The target was PolC-type DNA polymerase III from an unclassified Mycoplasma.

Target sequence: MYPNSYIVLDIETTGLSPNLHEITEIAAIKVINNQVAERFSKLVKINGPLPDFISKLTHITWDMLQNQAPIEKVMQDFIEFIQDLPLIGHNIVRFDIKFLQHYAIKTQGHVFTNEIIDTLMLSRNRLRLPNYKLGTICDYYFIPYDASENHRALADCEVTLECYKFLTK

Starting minibinder: GLDAIVARLYKLDSFPEVLAYVEEAADAGLNMYEVKSLAYYYSVQQIKRGYTQFDRDEVLEFRKSIN

The two are predicted to dock like this:
């Protein structure tokens, strides 16, 4: 039986390796008894650099990040937000949790022990598709999603939440 | 311009296709710092979204070529 209270999360980063790269955004949706209870959306001040032209793809500029709280504060707020609820995300096992674990340990001395549910893995087990990228699952379930552009983290959380609902019916 | 580079990247479904576009852009005389940087960030996004046609180690190696 899949949980009816959980966190759907997504992050944006400057790269693939937590040791080398930074988190630029953390987003999450808290669901309690199958109802959205609260949303979390924080940009993160980074050391950079982040070239301005990259925003054509990411929609995140250097200037947007420089007035934000640093990762230490954002991680503290995120840990308080999620508590011990199960964590749900697309490709979370191979991507998001690695960044979150690294920075939670580094800044808070905190290790996540939450249950992890990966919608990529769920979709692979439940569906037969050419690939299991988020947009392909959305197309299968007729969930609106423009795969021809990048979305900010909270928008991807909303879509991932809809995918999870379909995958666990 | 930059919009054209981004639009072209979103039509590519694998990292080999991204590398081929980078060569095409070089032959066309585009600003290679911009092209490679955008190609890198696009490829990171595809990996994050679980697209296995984008190999993590190849994208990381490509990152070293930027400048």

All structures and binding effects here were predicted by computation, not measured in a lab.

Round 1 was Q45M, which ranked about level with the starting design for predicted binding. The binder's Q45 had rested against target L57 and N150. Methionine kept only N150, while binder Y10 picked up L57, which may have offset the loss. The starting design remained the parent, the best design so far and the basis for the next mutation.

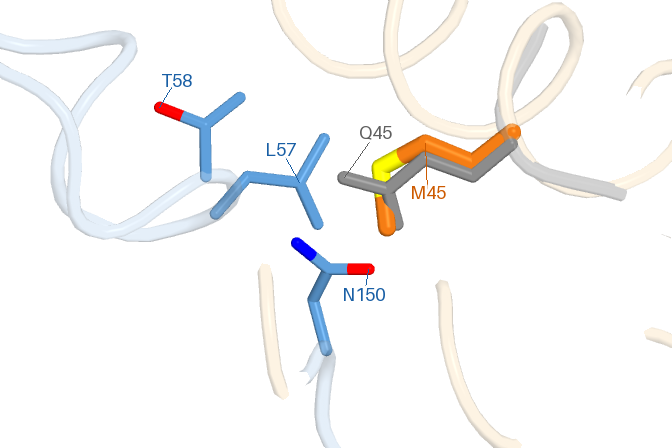
Q45M beside target L57, T58 and N150, with the old side chain in gray, the new one in orange and target residues in blue. Each close-up shows one of several predicted models, with close polar atoms joined by dashes; the description keeps to bonds found in a majority of the models.

With Y42E and R49S together in round 2, predicted binding ended up far worse. In the parent, Y42 lay against target L57, while R49 hydrogen-bonded to target Y145 and N150 and formed a salt bridge with D156. The double mutant could not be placed reliably on the target. Losing either the ring or the positive charge could have been responsible.

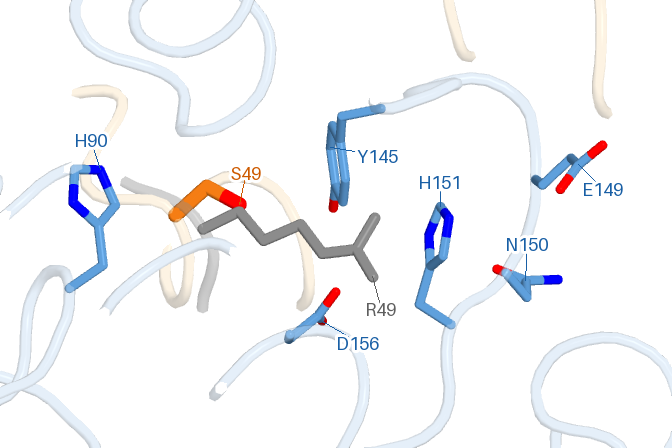
R49S with target H90, Y145, E149, N150, H151 and D156.

Given L38F in round 3, the binder was expected to bind far more weakly. Its L38 had nestled among target F53, I54 and L57, a hydrophobic patch on a helix, and the mutant had no dependable binding mode. Phenylalanine is also hydrophobic, so the trouble was probably fitting a larger, rigid ring into that space.

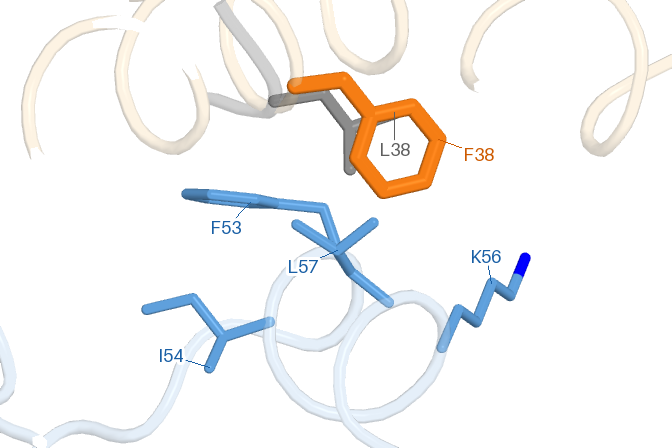
L38F with target F53, I54, K56 and L57.

Round 4's E34K variant ranked about equal to the parent for predicted binding. Glutamate and lysine both leaned on target F53, though binder L38 lost touch with target L57. Since reversing the charge mattered so little, the contact probably relied on the hydrocarbon stretch that both side chains have.

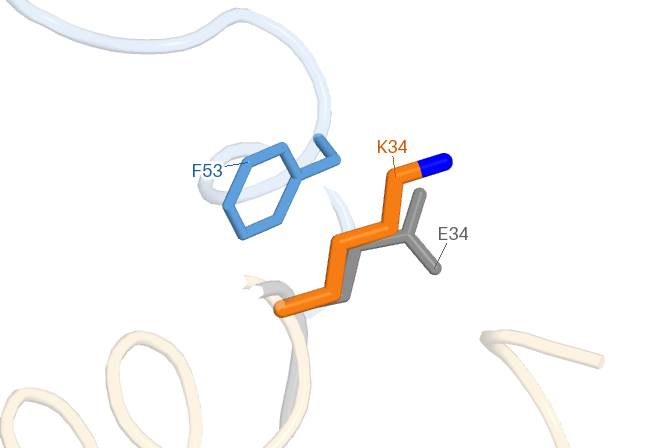
E34K next to target F53.

As for V44F with Y51I in round 5, modelled binding came out far worse. Binder F44 kept valine's contacts with target G15 and L16 and added T14, while binder I51 kept target K133 but lost N131. The binder's Y41 also came off target T14 and L50, and its Q45 off L57. The new ring may have crowded Y41, about a helical turn away, but neither mutation was tested alone.

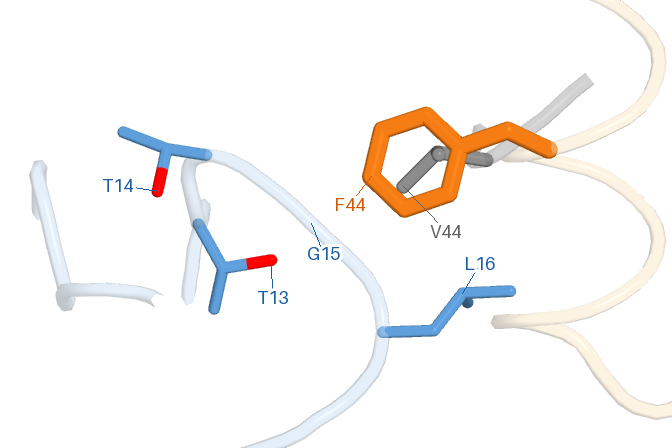
V44F with target T13, T14, G15 and L16.

With K48E in round 6, the binder was predicted to bind worse. Its K48 had formed salt bridges with target D10, E12 and D156. Glutamate kept the backbone hydrogen bond to target N91 and the contact with F95, and even hydrogen-bonded to T13, but it put a negative charge near E12. Trading attraction for repulsion in this acidic cluster likely explained the drop.

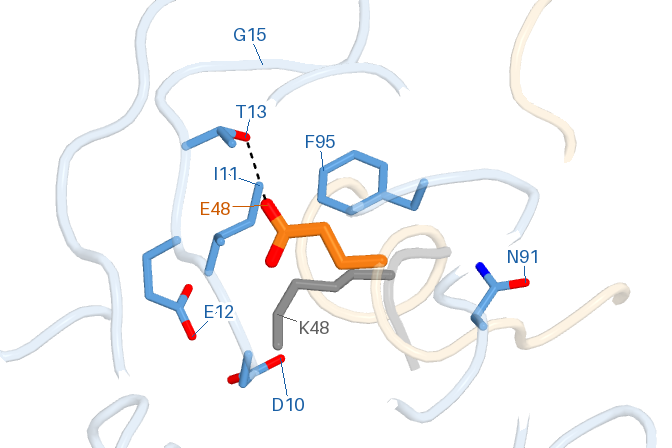
K48E with target D10, I11, E12, T13, G15, N91 and F95.

Round 7 combined E34I and Y42H, and the variant roughly tied with the parent in predicted binding. Binder I34 still met target F53, and binder H42 still met target L57, so both substitutes seemed able to do the old jobs. Nearby, binder Y40 settled onto target G15, and binder Q45 exchanged its contact with target L57 for a hydrogen bond to E12.

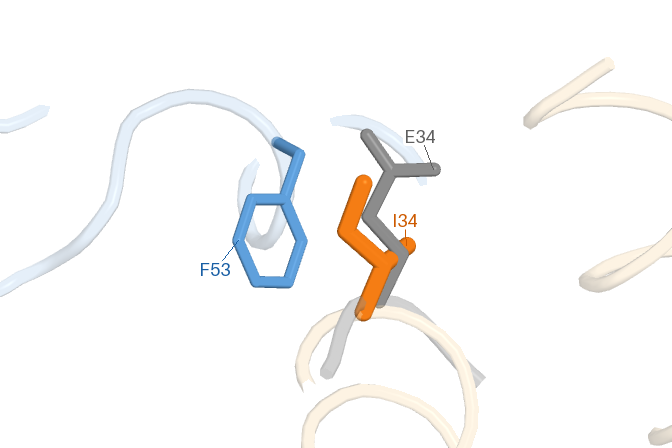
E34I next to target F53.

After Y33R in round 8, predicted binding ended up far weaker. The binder's Y33 had sat against target F53, which arginine only grazed, and binder L38 and Q45 both lost target L57. A flexible, charged side chain was apparently a poor substitute for ring-against-ring packing, which may also have steadied the rest of this helix.

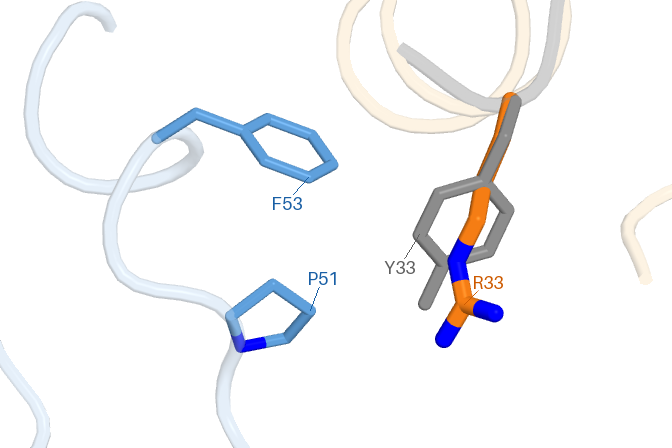
Y33R with target P51 and F53.

Given Y40A in round 9, the binder was expected to bind much as before. Its Y40 had only brushed target T14, G15, L16 and H21, so there was probably little to lose when alanine made no lasting contact. Binder R63 gained a hydrogen bond to the target's T14 backbone, while binder R56 lost its bond to target S17.

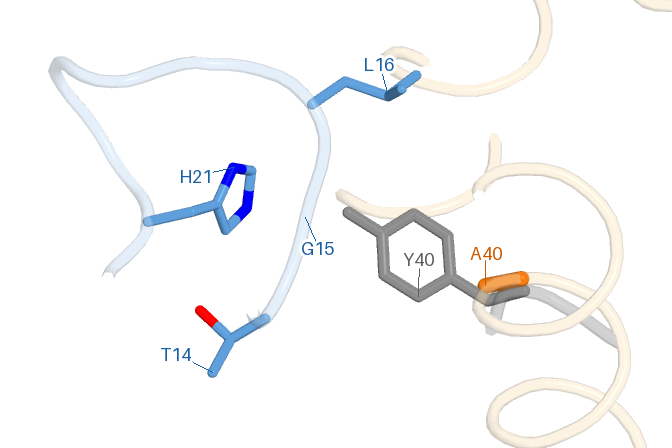
Y40A with target T14, G15, L16 and H21.

Benchmarked against the parent, round 10's Q45Y ranked about the same for predicted binding. Tyrosine left target L57, stayed on N150, and hydrogen-bonded to Y145, D156 and the H151 backbone. Binder Y10 gained a hydrogen bond to target N150 as binder R49 lost its own. The added bonds brought no clear benefit, perhaps because polar groups must give up water to form them.

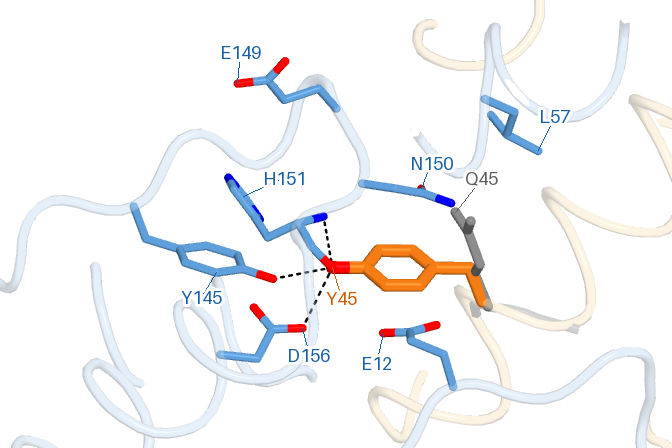
Q45Y with target E12, L57, Y145, E149, N150, H151 and D156.

As for K48W in round 11, the binder came out far worse in predicted binding. No trustworthy bound structure emerged. Tryptophan could not replace lysine's salt bridges to target D10, E12 and D156, and its bulk probably fit poorly there. Together with K48E, this suggested that the site wanted a slender, positively charged side chain.

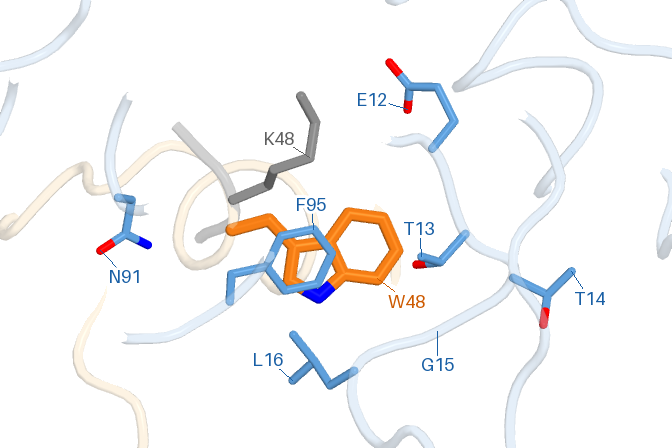
K48W with target E12, T13, T14, G15, L16, N91 and F95.

With V44A in round 12, the binder was predicted to bind about as well as before. Alanine held on to target L16 but lost G15, and binder Y41 lost target L50. Binder Y40 moved onto target G15 and hydrogen-bonded to the L16 backbone, possibly compensating for the smaller side chain.

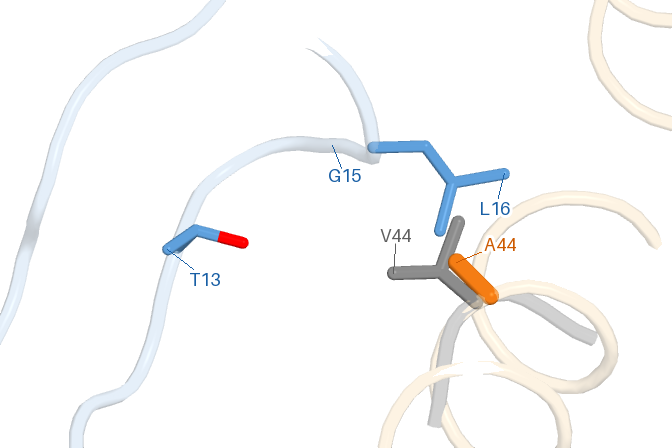
V44A with target T13, G15 and L16.

Round 13's Y42M ranked far below the parent for predicted binding. The binder's Y42 had covered target L57, and with methionine there the complex could not be modelled with any certainty. Histidine had been tolerated alongside E34I, whereas the variant containing glutamate had fared badly, so a flat aromatic ring may have mattered more here than hydrophobicity alone.

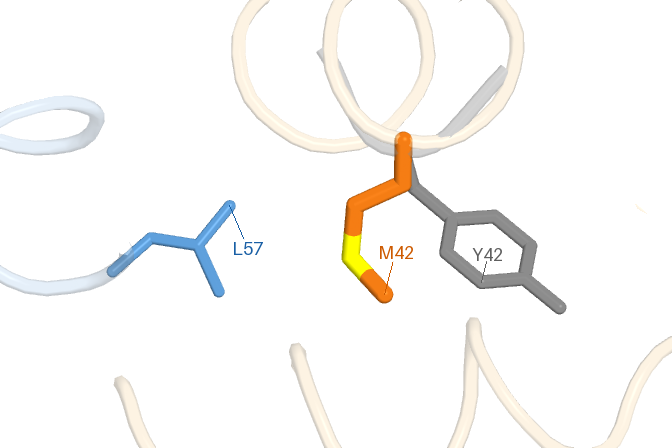
Y42M next to target L57.

After Y41M in round 14, predicted binding ended up better. Methionine kept tyrosine's contacts with target T14 and I54 and gave up L50. Binder Y40 gained target G15 and a hydrogen bond to the L16 backbone, and binder V44 reached target F95, although binder R56 lost its bond to target S17. A slimmer, flexible side chain may have let the helix seat more comfortably. This variant became the parent.

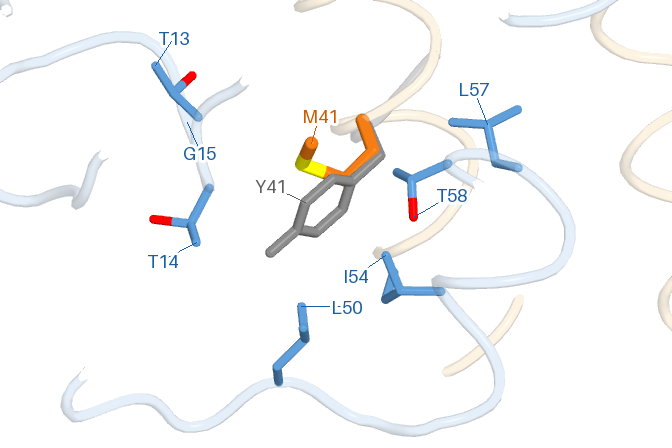
Y41M with target T13, T14, G15, L50, I54, L57 and T58.

Given D13Q in round 15, the binder was expected to bind much like its new parent. Its loop residue D13 had only skimmed target K133, and glutamine found no consistent partner. The position seemed to contribute little in this background, and D13 stayed.

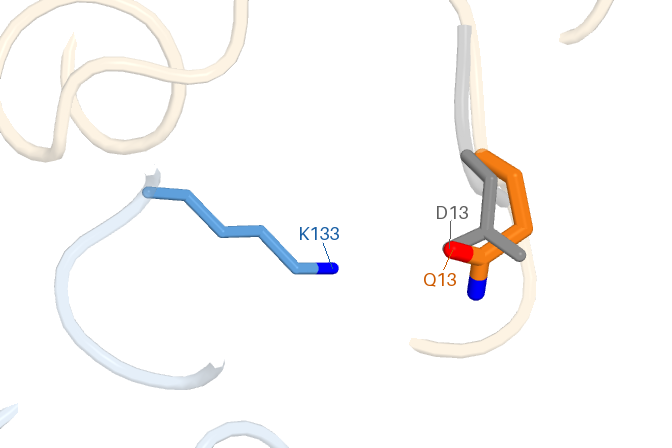
D13Q near target K133.

Round 16's Y51N ranked above the parent for predicted binding. In the binder's loop, asparagine stayed against target K133 but let go of N131, and binder D13 now formed a salt bridge with that lysine. Removing the ring may have made room for the pairing. Binder R49 gained a hydrogen bond to the target's E149 backbone but lost its bonds to N150 and D156, and binder Q45 lost target L57, so the contacts only partly explained the gain. Y51N was carried forward with Y41M.

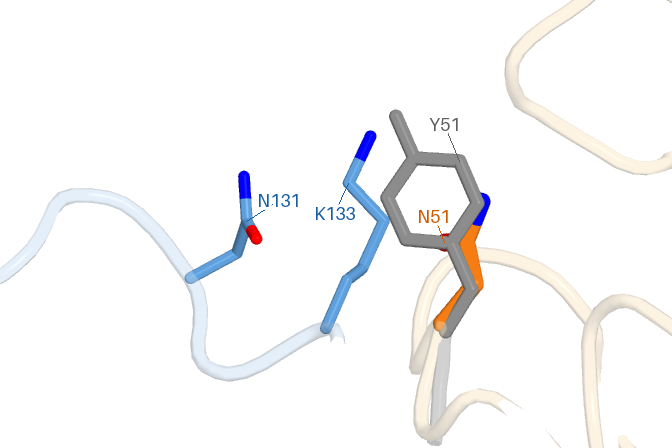
Y51N with target N131 and K133.

As for Y40F with R63E in round 17, the binder came out ahead in predicted binding. Binder F40 stayed on target G15 but, lacking the hydroxyl, lost the hydrogen bond to the L16 backbone. Binder E63 touched and hydrogen-bonded to target H21, as arginine had, and binder Y10 gained target L57. These contacts offered no clear explanation, and neither mutation could be credited alone. Both went into the parent.

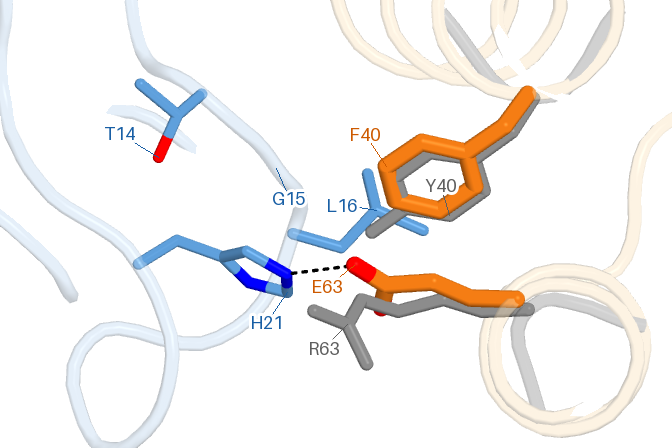
Y40F and R63E with target T14, G15, L16 and H21.

With L2V in round 18, the binder was predicted to bind about the same. Valine met target F53 and K56 just as leucine had, suggesting that a shorter hydrophobic side chain was enough at this end of the binder's first helix. The parent kept L2.

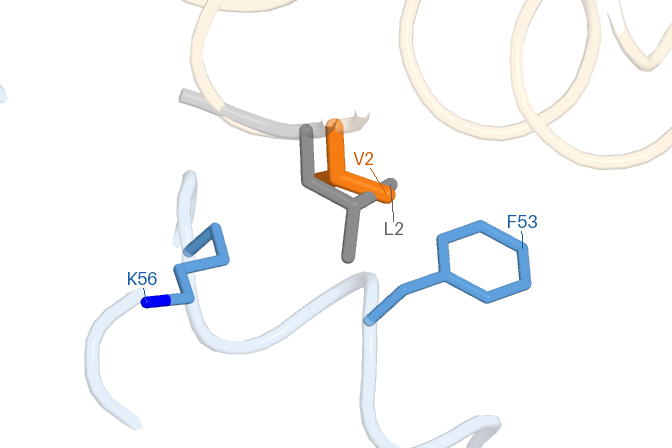
L2V with target F53 and K56.

The best design overall came from round 17 and carried Y40F, Y41M, Y51N and R63E. It ranked far above the start for predicted binding, and its interface was modelled with confidence.

Final sequence: GLDAIVARLYKLDSFPEVLAYVEEAADAGLNMYEVKSLAFMYSVQQIKRGNTQFDRDEVLEFEKSIN

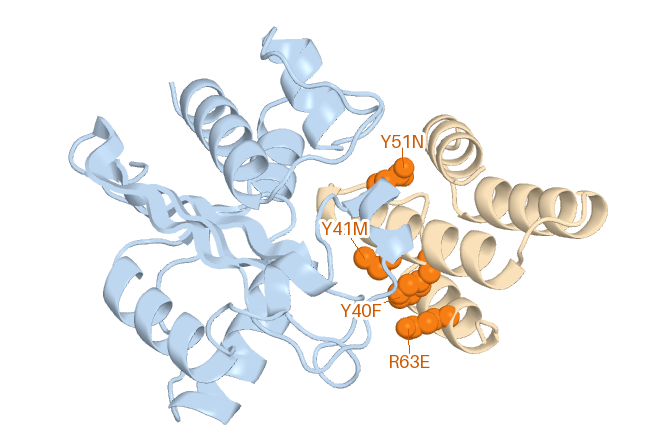
The final complex, with the target in pale blue, the binder in pale orange and side chains that differ from the start as orange spheres.

For this target, the predictions favored a binder whose third helix joined a hydrophobic patch to an acidic cluster. Against target F53, I54 and L57, they favored an aromatic residue at binder position 33, leucine at 38 and a ring at 42. Facing target D10, E12 and D156, they favored lysine at binder position 48. Binder R49 also looked worth keeping, since its bonds to target N150 and D156 were present in the final model, though it was never mutated alone.

Around that core, the predictions preferred methionine to tyrosine at binder position 41, against target T14 and I54, and asparagine to tyrosine at 51, beside target K133. Binder F40 and E63, by target G15 and H21, were favored as a pair. Binder positions 2, 34 and 45 tolerated the substitutes tried, and 44 accepted alanine. The binder changes to avoid, going by the predictions, were arginine at 33, extra bulk at 38, loss of the ring at 42, an acidic or bulky aromatic residue at 48, and V44F combined with Y51I.